# Substitutions in a minibinder against a Chloroflexota NifU family protein

The target was a NifU family protein from Chloroflexota.

Target sequence: MDAAIDMVLDTVRTLTRDNDGVVIEPLDFEDGVLRIKYYEGENEECPECVMPPDSFREMVERMCSVQAPHVASVVLVPAR

Starting minibinder sequence: EEEIEELEEEFEELVRELEEEARRRGGRAAAELLRLKPIMKLGFQVFREILMDPRFDEREKRVMYNFYRSVIRRMRRRLQ

All structures and binding outcomes described here were computed, not measured.

## Design 1: V46L/R74N

The binder with V46L/R74N was predicted to underperform the reference, meaning the best design so far, here the starting sequence. Binder V46, in helix 2, had rested against target R62 and M63, and binder R74, in helix 3, had hydrogen-bonded to the backbone of target D18. The variant could not be placed reliably on the target, so its contacts offered no explanation.

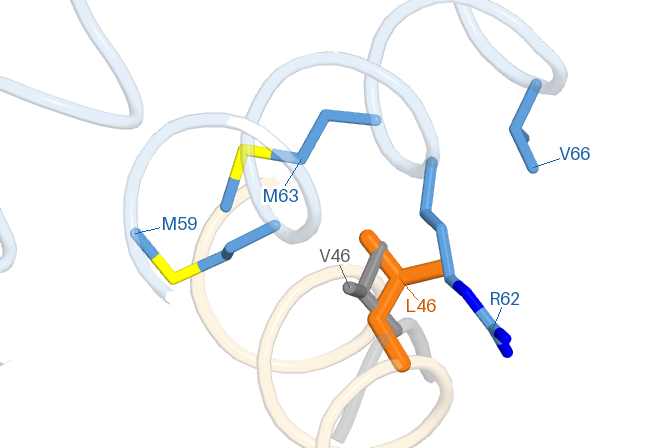
V46L near target M59, R62, M63 and V66, with the old side chain gray, the new one orange and target residues blue. The close-ups each come from a single predicted structure, whose polar contacts are dashed; only those that persist from model to model count as bonds in the text.

## Design 2: M40F/M64H

Relative to the reference, M40F/M64H strengthened the predicted interaction. Binder position 40 still touched target L15. Binder H64 kept the methionine's contacts with target M51 and S55 and added a hydrogen bond to the S55 backbone, while binder F47 gained contacts with target M51 and M59. Either the bond or the added nonpolar packing may have helped. Both substitutions were carried forward.

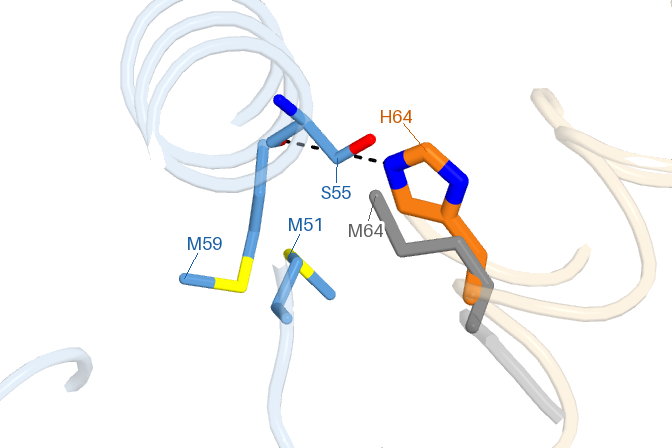
M64H with target M51, S55 and M59.

## Design 3: R25H/F56L

R25H/F56L probably made no real difference to modelled affinity. Binder position 25, in helix 1, had no lasting target contact with either side chain. In the binder's loop, F56 had lain against target E58 and R62, whereas leucine only grazed R62, suggesting that the ring was dispensable. The reference was unchanged.

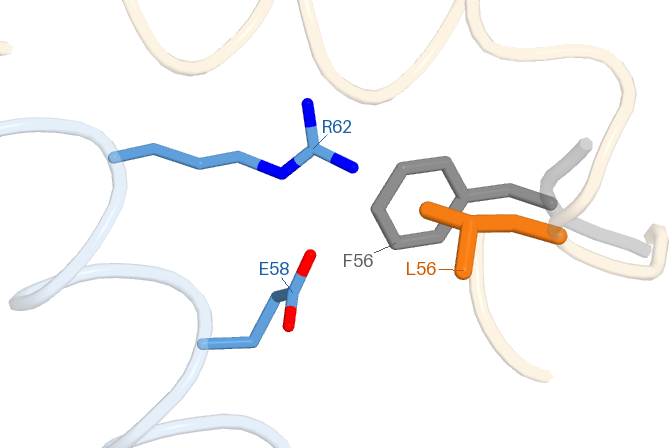
F56L with target E58 and R62.

## Design 4: A30G/S70Y

The binder with A30G/S70Y was predicted to outbind the reference. Binder position 30 lay outside the interface. In helix 3, S70 had hydrogen-bonded to target N19 and touched C49; tyrosine instead bonded to target E45 and lay against loop residues E45, C46 and C49. Its longer reach and broad ring plausibly suited this loop, although the substitution was not tested alone. This design became the reference.

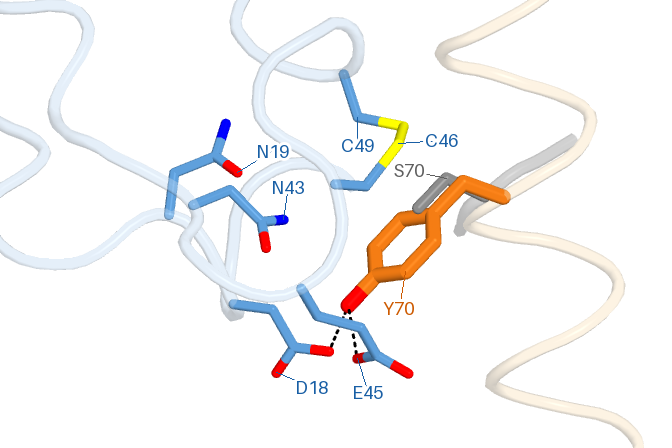
S70Y with target D18, N19, N43, E45, C46 and C49.

## Design 5: N66Y/R77Y

Compared with the reference, N66Y/R77Y left the computed interaction neither stronger nor weaker. Binder Y66 touched target E48 just as asparagine had, so the larger side chain found no new partner. Binder Y77 gave up the arginine's salt bridge to target E45 with no evident net cost. Neither substitution was kept.

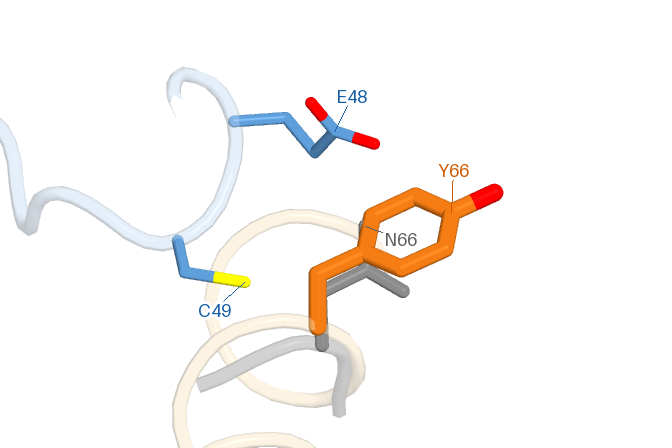
N66Y with target E48 and C49.

## Design 6: I39F/V46F

For I39F/V46F, the prediction was a large loss of affinity. Binder I39 had contacted T11 and T14 on a target helix, and phenylalanine shifted to M7, D10 and T11. Binder F46 exchanged target M59 for V66, which binder L42 and Q45 no longer touched. The two bulky rings may have disturbed the seating of helix 2, and both were discarded.

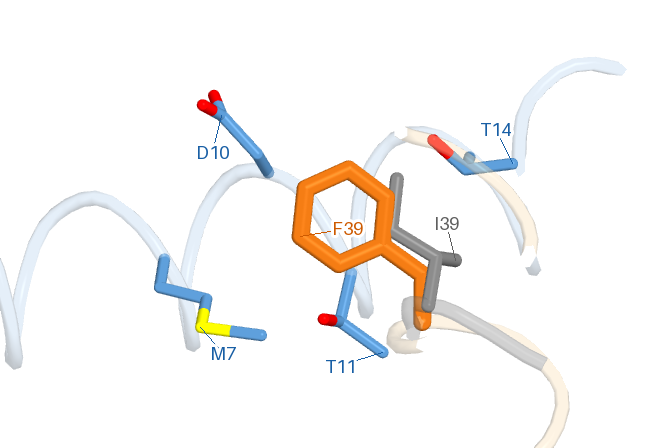
I39F with target M7, D10, T11 and T14.

## Design 7: F56V/R74K

The binder carrying F56V/R74K outbound the reference in the prediction. Binder V56 only brushed target E58 and R62, while nearby binder E60 gained contact with target S55 but approached the like-charged E58. Binder K74 still touched target D18 but formed its salt bridge with target E45 instead. That new pairing may have helped secure the loop already held by binder Y70. Both substitutions were retained.

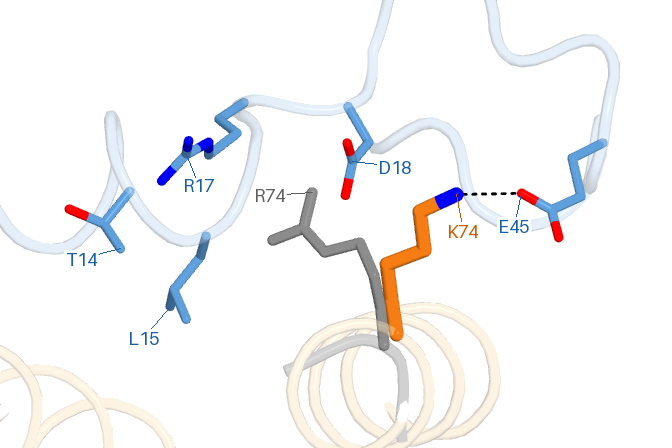
R74K with target T14, L15, R17, D18 and E45.

## Design 8: Y70E/K74L

Relative to the reference, Y70E/K74L made the predicted interaction much weaker. Binder Y70 had touched target D18, N43, E45, C46 and C49, with hydrogen bonds to N43 and E45; glutamate kept only C49. Binder L74 could not form a salt bridge to target E45, and binder R77 lost its own. Adding negative charge and removing positive charge probably suited this acidic patch poorly. The reference stood.

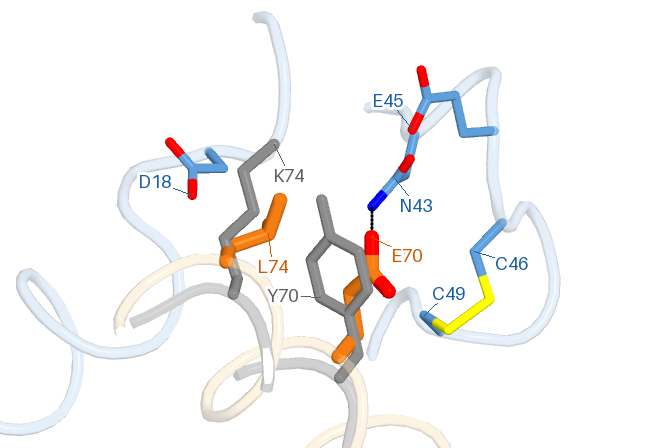
Y70E/K74L with target D18, N43, E45, C46 and C49.

## Design 9: V46L/N66Y

The computed outcome of V46L/N66Y was a steep drop in affinity. Binder L46 kept target R62 and M63 but lost M59, and its neighbours L42 and Q45 also shed contacts. Binder Y66 still touched target E48. Since N66Y had been tolerated in design 5, the longer side chain at position 46 was the likelier cause. Neither was adopted.

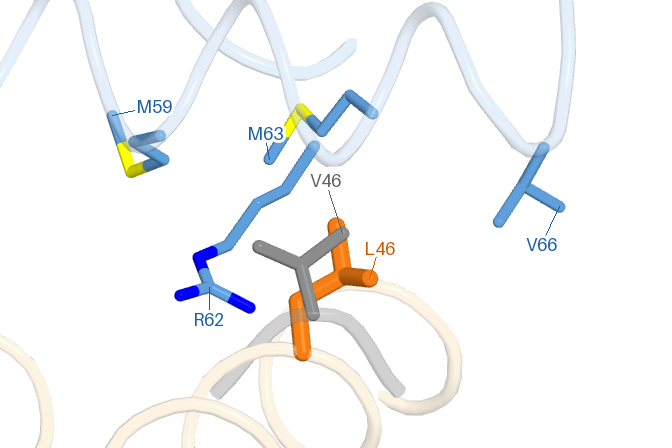
V46L with target M59, R62, M63 and V66.

## Design 10: G43E/F67V

The binder with G43E/F67V was predicted to fall far short of the reference. Binder F67, in helix 3, had nestled among target L15, T16, M51 and M59, whereas valine reached only C49 and M51. Binder E43 placed a charge against target T11 and the nonpolar L15, which binder F40 ceased to touch. Either change could have harmed this largely hydrophobic region, and the pair was dropped.

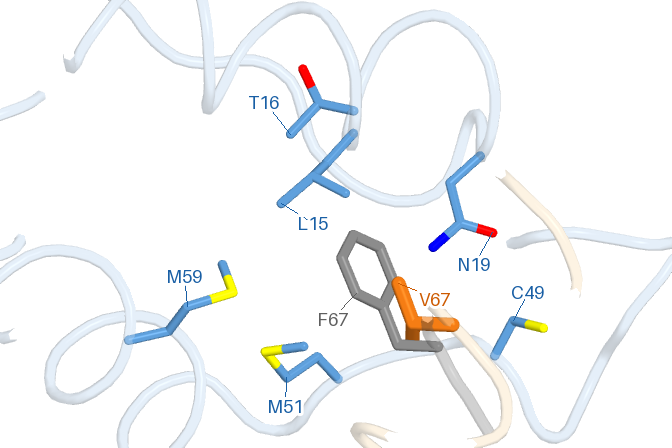
F67V with target L15, T16, N19, C49, M51 and M59.

## Design 11: I39N/F67W

Against the reference, I39N/F67W greatly weakened the modelled interaction. Binder N39 hydrogen-bonded to target D10, T11 and T14. Binder W67 bonded to target D20 and kept L15, M51 and M59, but lost T16. The new bonds evidently did not compensate, perhaps because polar groups must shed water to form them or because the larger ring fitted less well. The reference was retained.

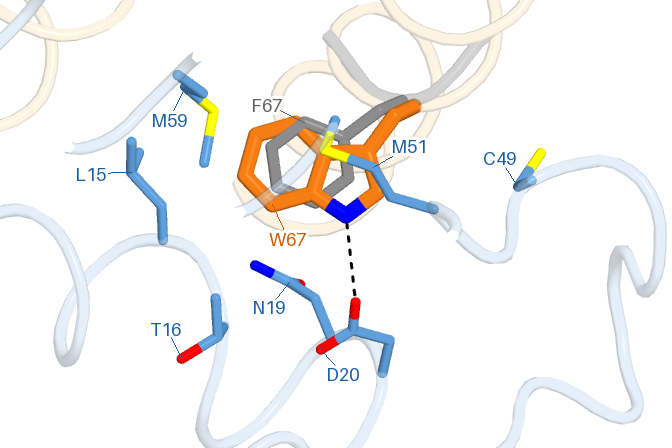
F67W with target L15, T16, N19, D20, C49, M51 and M59.

## Design 12: E49M/N66A

E49M/N66A probably had little effect on predicted affinity. Binder M49 settled against target R62 and V66, which glutamate had only skimmed, while binder A66 largely withdrew from target E48. Either both positions contributed little or the changes cancelled. Neither was carried forward.

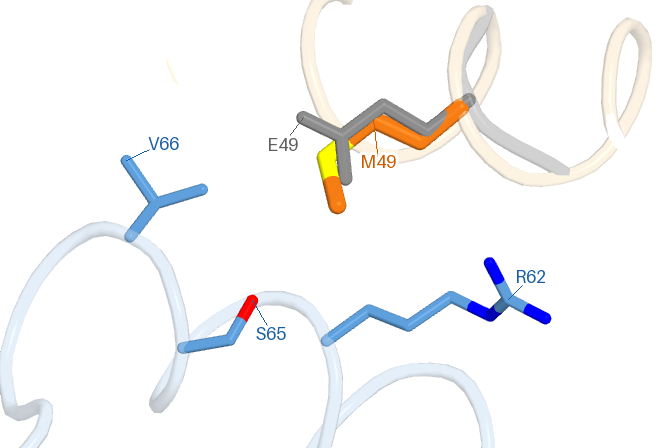
E49M with target R62, S65 and V66.

## Design 13: Q45A/V56I

The binder with Q45A/V56I was predicted to roughly match the reference. Binder A45 lost the contact with target V66, and binder I56, like valine, scarcely reached target E58 and R62. Binder E49 gained a salt bridge to target R62. Both substituted positions appeared peripheral, and the reference stayed as it was.

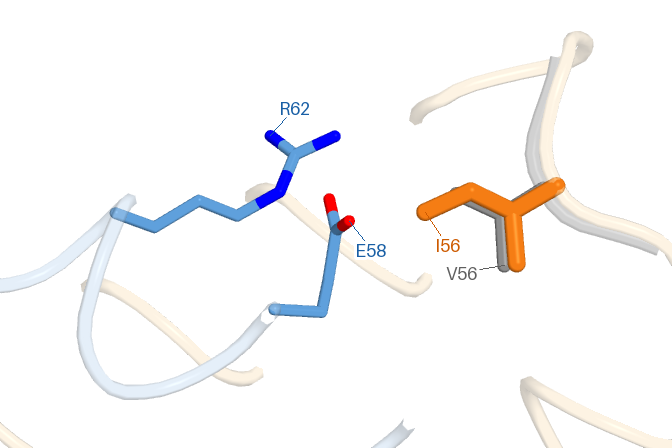
V56I with target E58 and R62.

## Design 14: Y68K/R78H

Relative to the reference, Y68K/R78H weakened the computed interaction. Binder Y68 had leaned on target L15 and M59, whereas lysine made only glancing contact with L15. Binder H78 left the interface, ending both a salt bridge to target D18 and a like-charge approach to R17. The lost packing, the lost bridge or both may have been responsible. The pair was not kept.

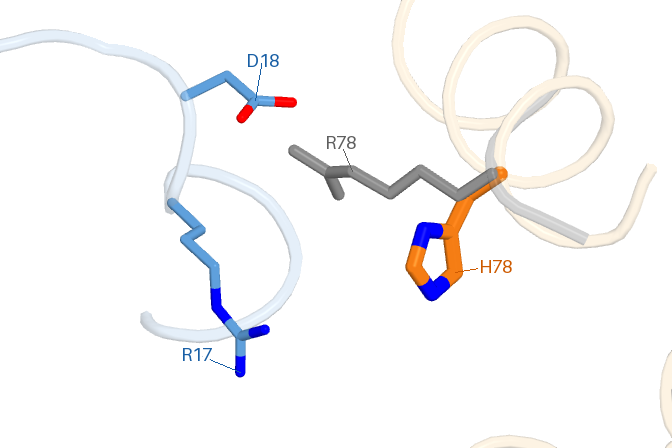
R78H with target R17 and D18.

## Design 15: L42Q/F67N

For L42Q/F67N, a large loss of affinity was predicted. Binder L42 had spanned target T11, M63, V66 and Q67; glutamine hydrogen-bonded to T11 and otherwise touched only M63. Binder N67 bonded to the backbone of target C49 but kept only M51 of the ring's partners. As in design 11, hydrogen bonds seemed a poor exchange for nonpolar packing. Both substitutions were discarded.

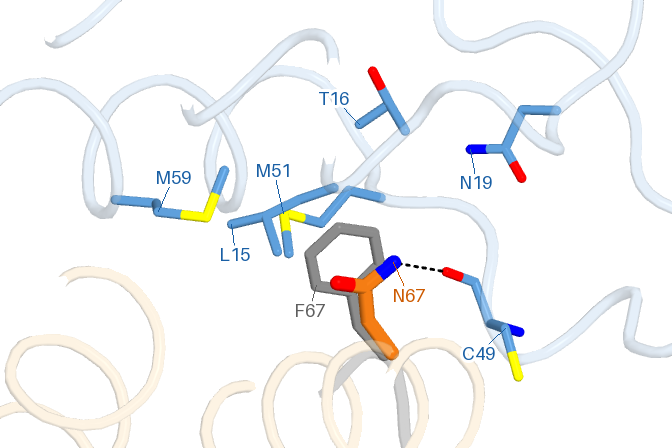
F67N with target L15, T16, N19, C49, M51 and M59.

## Design 16: V46M/F67V

The binder with V46M/F67V was predicted to underperform the reference by a wide margin. Binder M46 traded target M59 for V66, as phenylalanine had there, and binder V67 again lost target L15, T16 and M59. Each position had featured in earlier losses, so the cost could not be assigned to just one. The reference was unchanged.

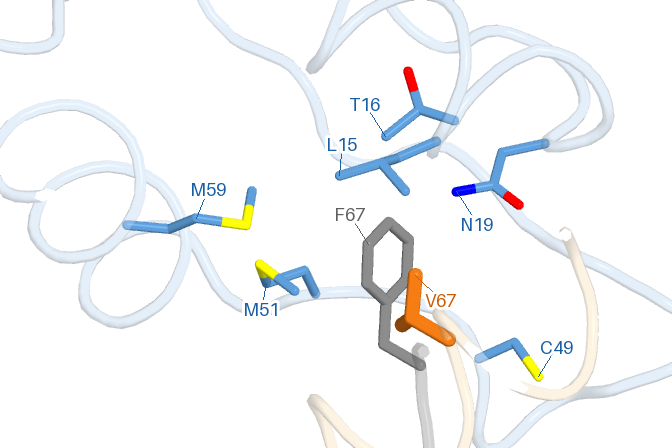
F67V with target L15, T16, N19, C49, M51 and M59.

## Design 17: Q45F/F67H

Compared with the reference, Q45F/F67H made the modelled interaction far weaker. Binder F45 touched target V66 as glutamine had. Binder H67 hydrogen-bonded to target D20 and kept M51, but lost L15, T16 and M59; binder Y68 also lost target L15. The smaller, more polar ring probably filled the site inadequately. Neither substitution was retained.

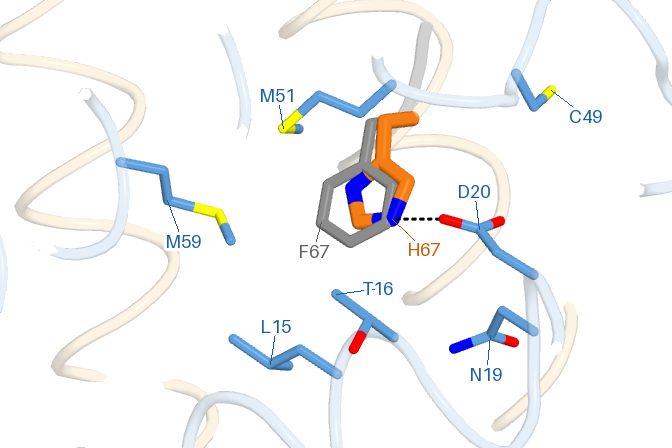
F67H with target L15, T16, N19, D20, C49, M51 and M59.

## Design 18: E49K/F67Y

The prediction for E49K/F67Y pointed to a loss of affinity. Binder position 49 stayed at the fringe of target R62 and V66, though now with the same charge as R62. Binder Y67 kept target L15, T16 and M51, added C49 and V50, and hydrogen-bonded to N19 and the L15 backbone, but lost M59. Accommodating the hydroxyl may have displaced the ring, although the contacts did not clearly explain the loss. The reference stood.

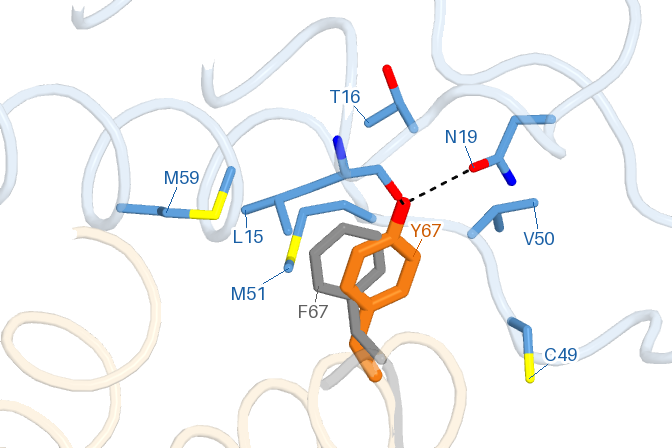
F67Y with target L15, T16, N19, C49, V50, M51 and M59.

## Design 19: G43S/E49D

The binder with G43S/E49D was predicted to outbind the reference. Binder S43 sat against target L15, which glycine had hardly reached, while binder D49 only grazed target R62. Target M59 gained contact with binder F47 and lost it with V46, and binder F40 and L42 lost target L15 and M63, respectively. Serine may have filled a small gap, but these mixed changes left the cause uncertain. Both substitutions were kept.

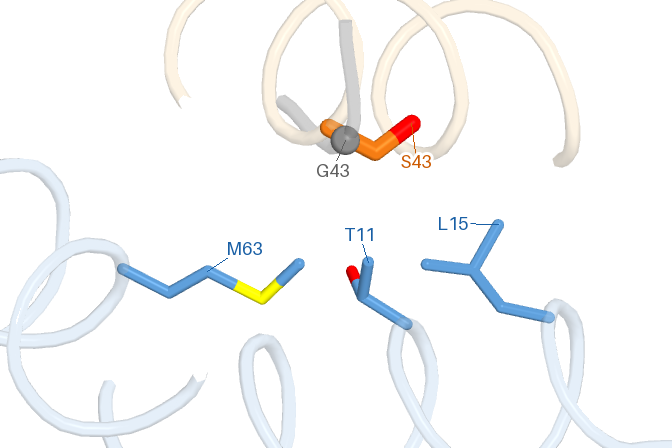
G43S with target T11, L15 and M63.

## Final design: A30G/M40F/G43S/E49D/F56V/M64H/S70Y/R74K

Design 19 was the best overall, with a confidently modelled interface and far better predicted binding than the starting minibinder.

Final sequence: EEEIEELEEEFEELVRELEEEARRRGGRAGAELLRLKPIFKLSFQVFRDILMDPRVDEREKRVHYNFYRYVIRKMRRRLQ

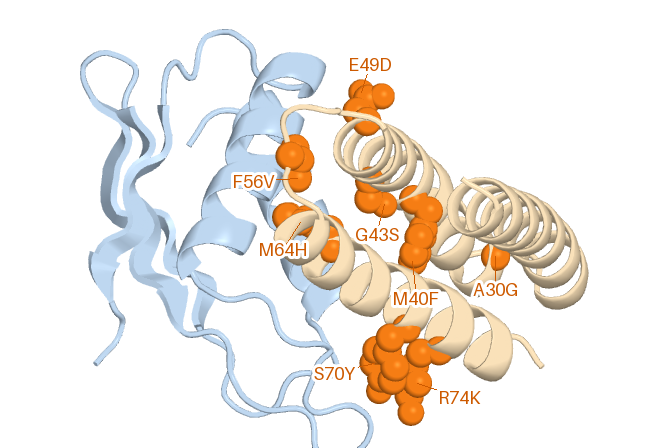
The final complex, with the target pale blue, the binder pale orange and side chains that differ from the start as orange spheres.

Because substitutions came in pairs, preferences at single positions remained inferences. The predictions favored a closely fitted nonpolar center, with binder F67 against target L15, T16 and M51 and binder Y68 beside it. On helix 2 they favored aliphatic I39, L42 and V46 against the target helices bearing T11, T14, R62, M63 and V66, with a small residue such as serine at position 43.

Around this center, the predictions favored side chains that combined packing with a polar bond: binder H64 at target S55, binder Y70 at target N43 and E45, and positively charged binder K74 between target D18 and E45. Binder positions 45, 49, 56, 66 and 77 each tolerated some change.

The changes to avoid, according to the predictions, were any of the tested replacements for F67, larger side chains at position 46, a bulky ring at 39, polar residues at 39 or 42, charges at 43 or 68, and removal of the binder's partners for the target's acidic D18 and E45.